# Reading a minibinder's interface with a PRD domain-containing protein

An arginine stands out in this site: from one of the target's helices, it pairs with an aspartate of the starting binder while also lying against phenylalanine side chains. The target is a PRD domain-containing protein from Lactobacillaceae, and the binder is an 89-residue, three-helix miniprotein.

Target sequence: MEVTKVFNNNVVLAKDGSQALVLIGKGIGFGKKPGQPITVTDEIDVYRPEAENWLKNFQEAVTSIPPEYFELASEIIKKASAALQTTFNSYLLIALADHIQFAIYRHQHDMDIRNELLWEIKRIYPREYAAGQDALQMTNQRFQVQLLPDEAGFIAMKFVENSMQGSTDRTTKEMTKLINGMLDIVQYQLGRPLDSDSLSFQRLLVHLRFFAQRTVMHVADPNGPDDDFLYDHVAQKYPQAFACAQKVTTFVTKSTARPVARGEQVYLTVHIQRLIAESNQ

Starting binder: MDIPRRYFFEWLDEQGFNLISRAMKALEEARKNGGDPDLIEELIELILEFIELFTYDSDDDDDDEEALFELFSKLYRLLYRFRRLRRRR

The predicted pose of the binder on its target:
Amino acid sequence: MEVTKVFNNNVVLAKDGSQALVLIGKGIGFGKKPGQPITVTDEIDVYRPEAENWLKNFQEAVTSIPPEYFELASEIIKKASAALQTTFNSYLLIALADHIQFAIYRHQHDMDIRNELLWEIKRIYPREYAAGQDALQMTNQRFQVQLLPDEAGFIAMKFVENSMQGSTDRTTKEMTKLINGMLDIVQYQLGRPLDSDSLSFQRLLVHLRFFAQRTVMHVADPNGPDDDFLYDHVAQKYPQAFACAQKVTTFVTKSTARPVARGEQVYLTVHIQRLIAESNQ
Amino acid sequence: MDIPRRYFFEWLDEQGFNLISRAMKALEEARKNGGDPDLIEELIELILEFIELFTYDSDDDDDDEEALFELFSKLYRLLYRFRRLRRRR
């Protein structure tokens, strides 16, 4: 196994034949240069790409995310994997490091976000929430911060969404069926396959995951007081995207027997419009 | 900030819904309850600017990412001011 790049003393990119690997462990990068051999021990965390685009995504991430966030994310994943008796897809490393960096940035700039689903996450996913609380504690200690408890909920859902064994509970299955159905509708309405590697598709997928969570977990009062300004604006400005969002809304309402709030429809329209704009390139 | 475009926008998409939903609720409440017209107009302008920049096709331009982050920050701070004004009662 051969080092191909050293990001810091603890994070390296390696090659095992033709397969690229990310190695994380204390001191493994110290004094190493590209081309030198490296031996994996029990104390080294190994991340194997499931797809070739994962390595590109990781290399892009490390240009702006300091390696210590990946070190912490790797420690969190190891502990959560043991506590939840599951394995996680390799995207969790990148997603968690990115989330933690921005949570700290937001906190330091007085931009904290409340988790509107915190109570529901505690109730539906108590084990994942407990792992999220441990992750939050590890984060606070590592970076000497005091993030809001709400962040434990956001981290917990990353564990739920990235578990390779998958949850067998009704809530997780329902969310998955919704996401797949919504993606099918968007692809059909746009009349072309969606590029899973495009930024606009990945942003849509992230949004659809949060939308499914809110819909299935029953966020209080999705039919709150009624201001049409922004809704009418996007309907008039982006009619193709809005029509697609309306079909998605109809599907969700029929599938869940729950109304879809106008804020959801606005945000769906915006994401679909970004896909339309990207495809004209 | 030198954050990869993918992970910046992925984070923004996770949190941006909460921001937009809060903005719509704040706008609705302010219009119904006679809120400060100058703050209402500022909120409308920032929301529309954020939506337009968010939907625009970007050619990997780092300036667009910084502009979106700056607008997100302004919206968040403005919503915080709306919350404080409600609590003056």

The arginine is the target's Arg203, and its partner is the binder's Asp13. All structures and outcomes here are computed predictions about the interface, not measurements. Each candidate makes substitutions in the binder and is compared with the baseline, the best design so far.

## Candidate 1

With Arg31→Pro and Phe72→Leu, the predicted association seems to deteriorate. In the baseline, Arg31 on helix 1 forms a salt bridge with the target's Asp227, and Phe72 on helix 3 rests against the target's Met111. Proline removes the charge and tends to disrupt helices, while leucine offers less surface. The candidate cannot be placed reliably, so either could be responsible.

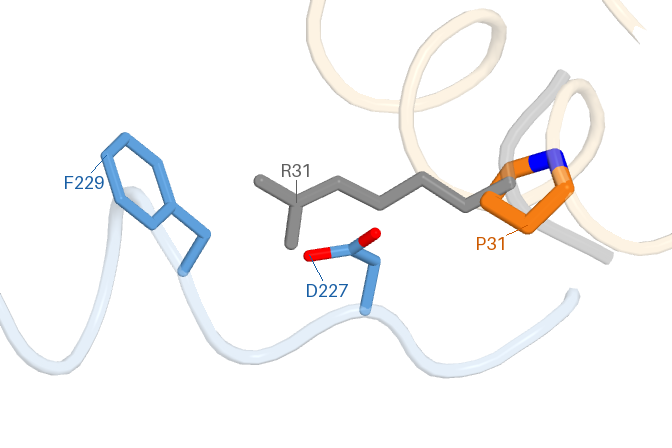
Arg31→Pro, overlaid on the baseline pose near Asp227 and Phe229, with the old side chain gray, the new one orange and target residues blue. Here and below, any dashes link polar atoms that lie close in one sampled model; some don't hold up in repeat predictions, and the text doesn't count them.

## Candidate 2

Tyr7→Asp with Leu48→Gly gives a predicted loss of affinity. Tyr7 on helix 1 lies against the target's Asp98, so an aspartate could bring like charges together. Leu48 on helix 2 covers the target's Phe229 and His233, which glycine has no side chain to reach. Both explanations are tentative, since no dependable pose emerges.

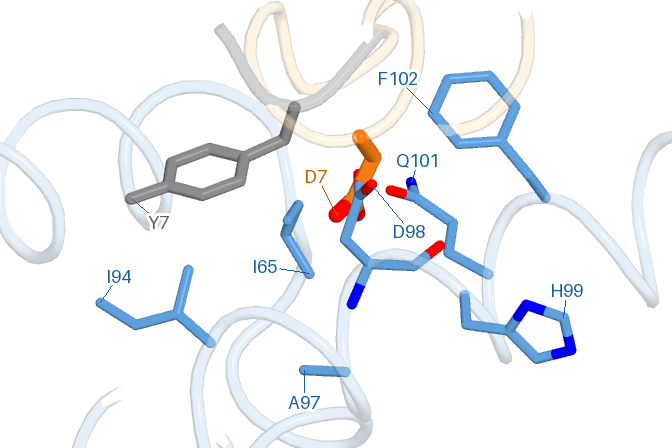
Tyr7→Asp, overlaid on the baseline pose near the target's Ile94, Asp98 and Phe102.

## Candidate 3

Relative to the baseline, Arg22→His and Met24→Gln weaken the modelled association. On helix 1, Arg22 pairs with the target's Glu116, and Met24 nestles against the target's Leu230 and Gly263. Histidine is shorter and mostly uncharged, and glutamine brings a polar amide to a nonpolar patch. Either may cost something, but the candidate's placement is uncertain.

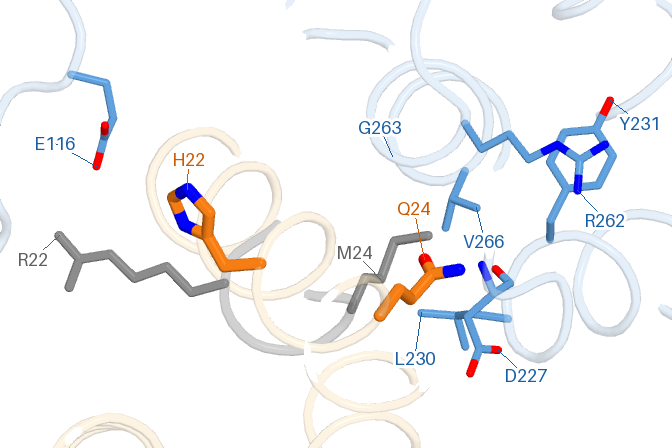
Met24→Gln and Arg22→His, overlaid on the baseline pose near the target's Glu116, Leu230 and Gly263.

## Candidate 4

For Glu10→Leu and Glu52→Thr, predicted binding goes down. Glu10 on helix 1 touches the target's Val206 and pairs with its Arg209, while Glu52 on helix 2 pairs with its Lys237. Neither replacement can form a salt bridge. That is a plausible cost, though without a trustworthy pose we cannot apportion it.

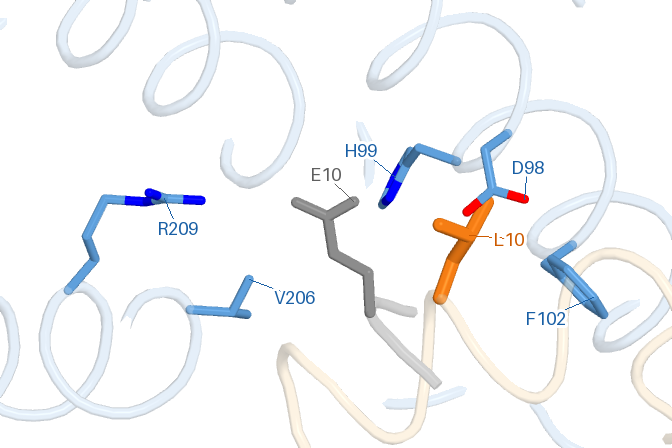
Glu10→Leu, overlaid on the baseline pose near the target's Val206 and Arg209.

## Candidate 5

I'd call Asp13→Glu a loser for predicted binding. Asp13 on helix 1 sits against the target's Val206 and His271 and forms the salt bridge with Arg203. Glutamate keeps the charge and adds just one methylene, yet the binder no longer settles into a clear pose. This suggests that reach matters here as well as charge.

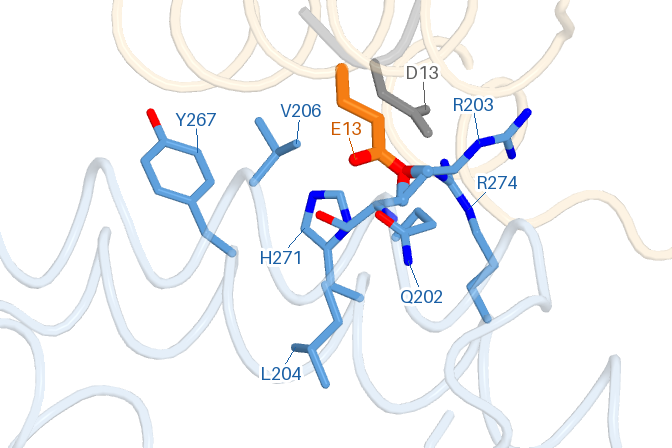
Asp13→Glu beside the target's Arg203, Val206 and His271.

## Candidate 6

Given Ile47→Ala, the model expects improved binding. Both side chains touch the target's Leu230 from helix 2, so the smaller one keeps that contact. Nearby, the binder's Leu48 now reaches Leu230 too, Met24 meets the target's Arg262, and Glu52 hydrogen-bonds to the target's His233. Removing bulk probably lets the neighbours settle closer. This becomes the baseline.

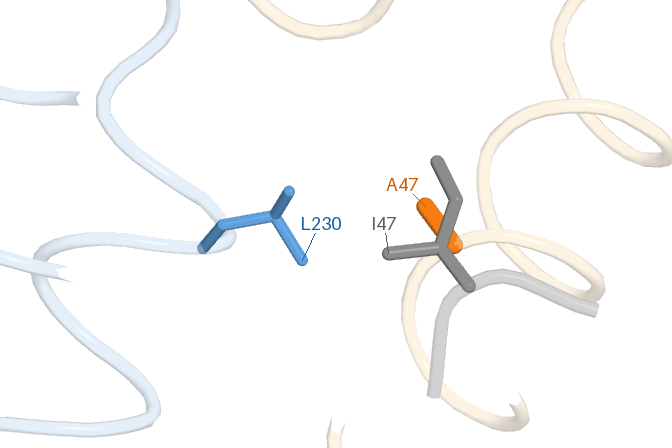
Ile47→Ala beside the target's Leu230.

## Candidate 7

With Gln15→Arg and Phe17→Tyr, the predicted association deteriorates sharply. On helix 1, Gln15 touches the target's Ile113, and Phe17 is surrounded by the target's His207, Arg214, Gly263, Glu264 and Tyr267. That pocket may lack room for a hydroxyl, or the new arginine may be repelled by the target's Arg114. No reliable pose is available to settle the matter.

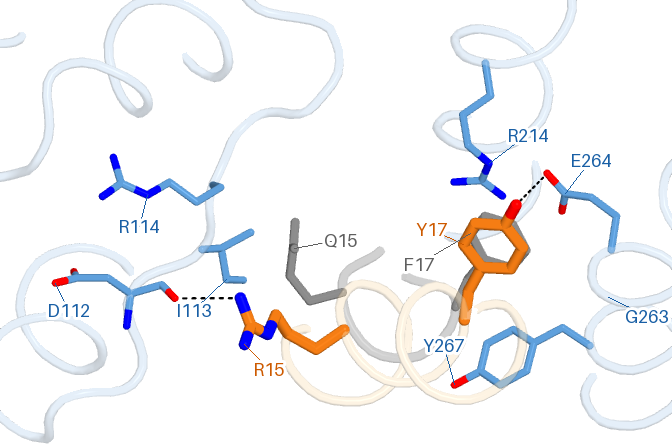
Phe17→Tyr and Gln15→Arg near the target's Ile113, Arg114, Arg214 and Tyr267.

## Candidate 8

Asp13→Phe with Ala47→Leu brings a predicted drop in affinity. Phe13 gives up the salt bridge with the target's Arg203 and only grazes its Tyr267. Leu47 still touches the target's Leu230, but the binder's Met24 and Leu48 lose the contacts they gained with alanine there. Lost charge and restored bulk may both contribute.

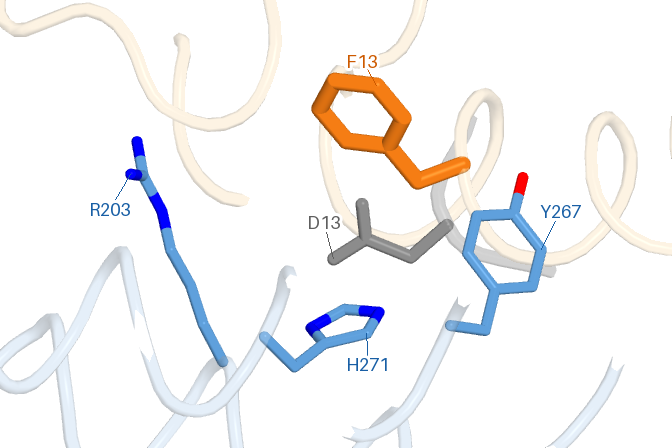
Asp13→Phe beside the target's Arg203, Tyr267 and His271.

## Candidate 9

Tyr7→Ala and Tyr56→Glu strengthen the modelled association. Ala7 lets go of the target's Ile94, keeps Asp98 and adds Phe102, while the binder's Pro4 comes to rest on the target's Gln101, Phe102 and Tyr105. On helix 2, Tyr56 merely leans on the target's Tyr238, whereas Glu56 hydrogen-bonds to it and pairs with the target's Lys237. Closer fit and better charge matching could each help, and both substitutions carry forward.

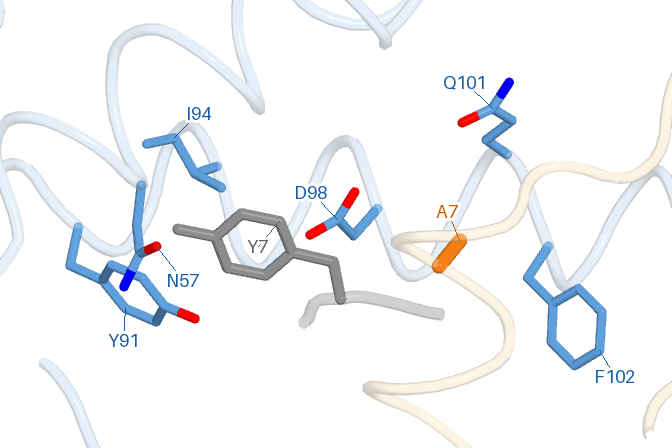
Tyr7→Ala beside the target's Ile94, Asp98, Gln101 and Phe102.

## Candidate 10

For Asp2→Phe and Lys25→Arg, predicted binding falls. In the binder's N-terminal loop, Asp2 only brushes the target's Tyr105, while Phe2 lies against the target's Ser64. On helix 1, Lys25 pairs with the target's Asp221 and touches its Asn223; Arg25 exchanges these for contact with its Pro225. The whole pose shifts, making it hard to blame either substitution.

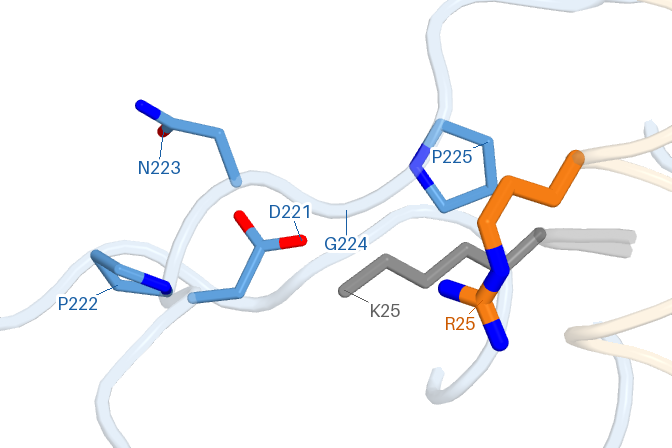
Lys25→Arg beside the target's loop from Asp221 to Pro225.

## Candidate 11

I'd call Gly16→Ile, Lys25→Arg, Glu28→Tyr and Leu48→Tyr a winning set for predicted binding. Ile16 on helix 1 packs against the target's Tyr267, which glycine hardly reaches. This time Arg25 hydrogen-bonds to the backbone of the target's Pro225 and pairs with its Asp226, so arginine's fit seems to depend on context.

Glu28 touches only Pro225 in this acidic target loop, whereas Tyr28 sheds the negative charge and spreads across to Asp226 and Asp227. Tyr48 keeps leucine's target partners, Phe229, Leu230 and His233. All four substitutions enter the baseline, with no individual credit.

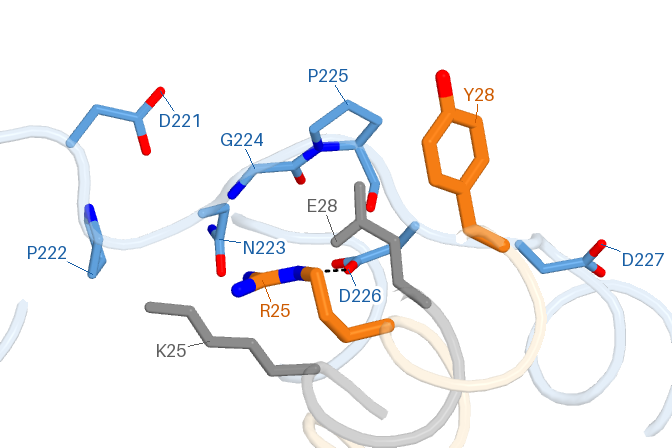
Lys25→Arg and Glu28→Tyr beside the target's loop from Asp221 to Asp227.

## Candidate 12

Given Tyr48→Lys and Asp60→Leu, the model expects better binding. Lys48 retains the target's His233 but releases Phe229 and Leu230, and loop position 60 has no persistent contact before or after. These local changes do not explain the gain. Farther away, the binder's Arg6 meets the target's Ala61 and Ile65, and Glu14 pairs with the target's Lys158. Both substitutions are kept.

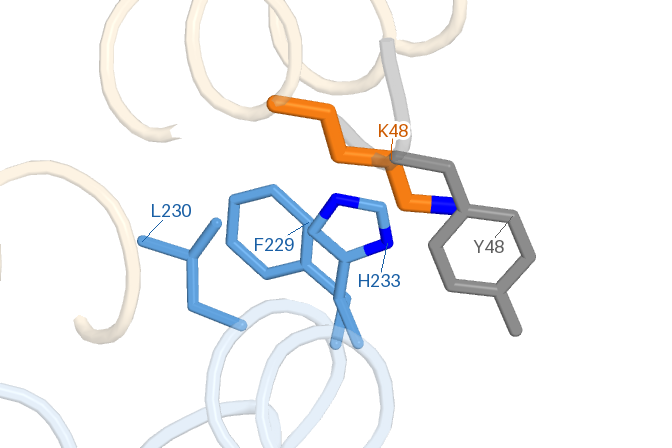
Tyr48→Lys beside the target's Phe229, Leu230 and His233.

## Candidate 13

With Glu10→Phe, Leu27→Val, Phe54→Ala and Ser73→Val, the predicted association seems to hold. Position 10 trades a salt bridge with the target's Arg203 for contact with its Asp98. Val27 on helix 1 keeps leucine's target partners, Asp227 and Phe229. On helix 2, Ala54 loses the ring's contact with the target's Val270 and His271 and scarcely reaches its Arg274. On helix 3, Val73 meets the target's Met111 more fully than serine does. Gains may offset losses, and the baseline stays.

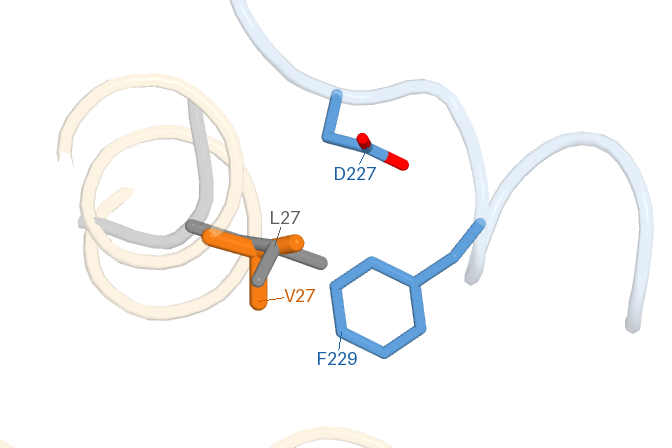
Leu27→Val beside the target's Asp227 and Phe229.

## Candidate 14

Ala7→Val, Glu10→Asp, Arg25→Trp and Arg77→Gln give a large predicted loss of affinity. Val7 loses the target's Gln101. Asp10 keeps the salt bridge with the target's Arg203 and hydrogen-bonds to its Tyr91, but sits near the like charge of its Asp98. Trp25 lies on the target's loop without arginine's backbone hydrogen bonds or its salt bridge to Asp226. Position 77 on helix 3 has little contact to lose, so the other three are likelier causes.

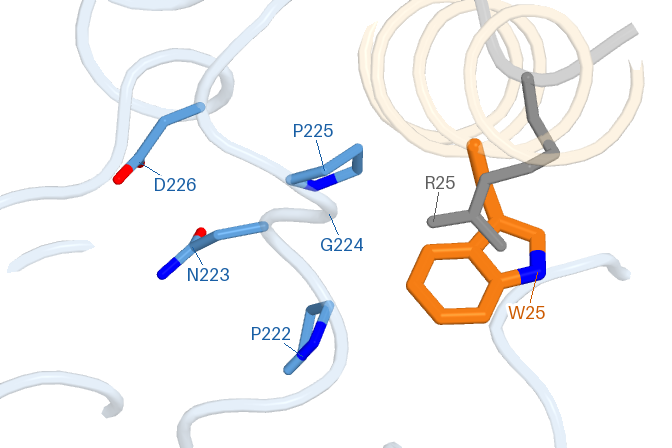
Arg25→Trp beside the target's loop from Pro222 to Asp226.

## Candidate 15

Relative to the baseline, Thr55→Ile weakens the modelled association. Isoleucine on helix 2 keeps threonine's contacts with the target's Tyr238, Val270 and Gln273 and adds Arg274. Elsewhere, however, the binder's Asp13 loses its hydrogen bond to the target's His207, and Arg25 loses one to the backbone of the target's Gly224. The extra bulk may nudge the binder out of register, so an added contact need not be a gain.

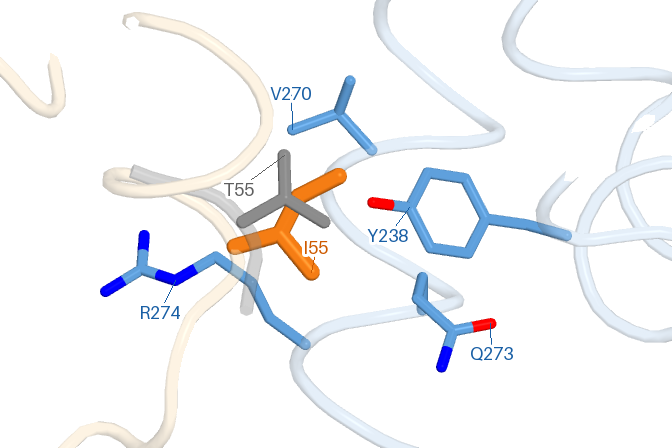
Thr55→Ile beside the target's Tyr238, Val270, Gln273 and Arg274.

## Candidate 16

For Asp13→Arg, Gln15→Asn, Tyr28→Glu and Phe69→Trp, predicted binding goes down steeply. Asp13 bridges the target's Arg203 and Arg274 and hydrogen-bonds to its His207; Arg13 forfeits these bonds and brings positive charge near Arg274. Glu28 likewise replaces tyrosine's packing with a like charge near the target's Asp226. Asn15 makes fuller contact with the target's Phe154, and Trp69 on helix 3 keeps the target's Phe102, Tyr105 and Met111. Charge repulsion is the likeliest explanation, though no substitution is isolated.

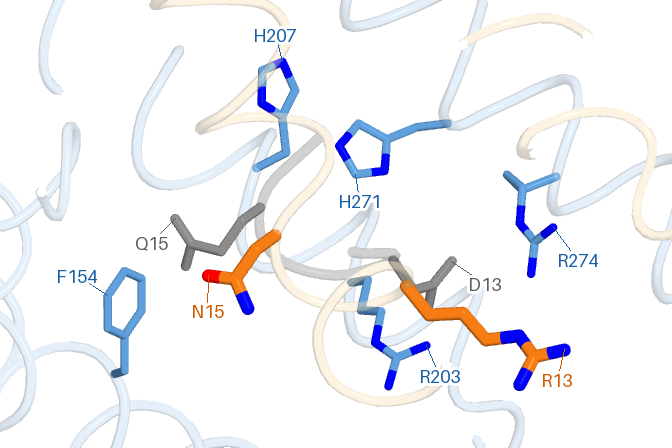
Asp13→Arg and Gln15→Asn near the target's Phe154, Arg203, His207 and Arg274.

## Candidate 17

I'd call Asp13→Glu with Thr55→Ile a heavy loser for predicted binding. Ile55 makes the same contacts as in candidate 15. Glu13 touches the target's Val206 and hydrogen-bonds to its Tyr267 and His271, but abandons Arg203, Arg274 and His207. Because Thr55→Ile alone costs less, glutamate probably adds to the damage, in agreement with candidate 5.

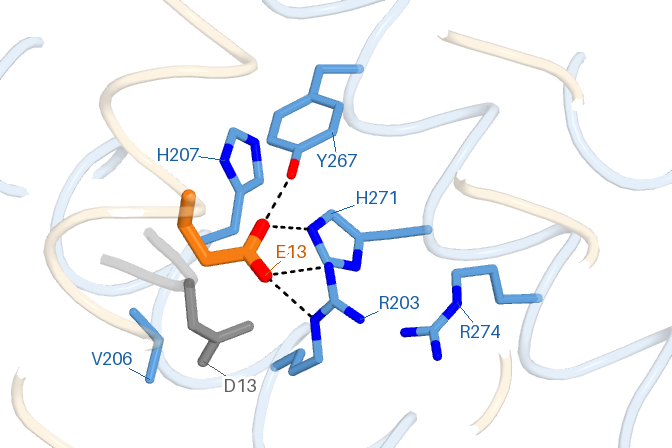
Asp13→Glu among the target's Arg203, His207, Tyr267, His271 and Arg274.

## What this target wants

The best design overall is candidate 12, which has a confidently modelled interface and is predicted to bind far better than the start. It carries Tyr7→Ala, Gly16→Ile, Lys25→Arg, Glu28→Tyr, Ile47→Ala, Leu48→Lys, Tyr56→Glu and Asp60→Leu.

Final binder: MDIPRRAFFEWLDEQIFNLISRAMRALYEARKNGGDPDLIEELIELAKEFIELFTEDSDLDDDDEEALFELFSKLYRLLYRFRRLRRRR

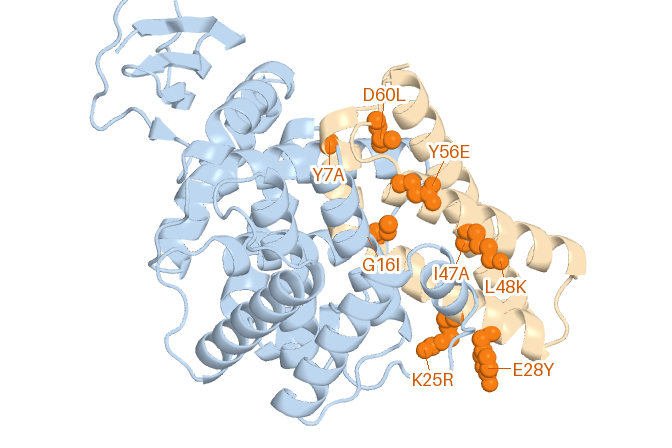
The final complex, with the target pale blue, the binder pale orange and side chains that differ from the start as orange spheres.

The predictions most clearly favor aspartate at binder position 13, where a short acid engages the target's Arg203, His207 and Arg274. They also favor small side chains at close approaches: alanine at 47 against the target's Leu230, threonine at 55 against its Tyr238 and, less certainly, alanine at 7 beside its Asp98.

Evidence from grouped substitutions is softer. It supports nonpolar Ile16 and Phe17 around the target's Tyr267, and Met24 against its Leu230. The target's acidic loop around Asp226 and Asp227 suits Arg25, Arg31 and uncharged Tyr28, while its Lys237 suits Glu52 and Glu56. Binder position 48 accepts varied side chains that reach the target's His233.

The predictions argue against lengthening, neutralizing or reversing the acid at binder position 13, adding bulk at 47 or 55, and placing acids at 7 or 28, where the target is already negative.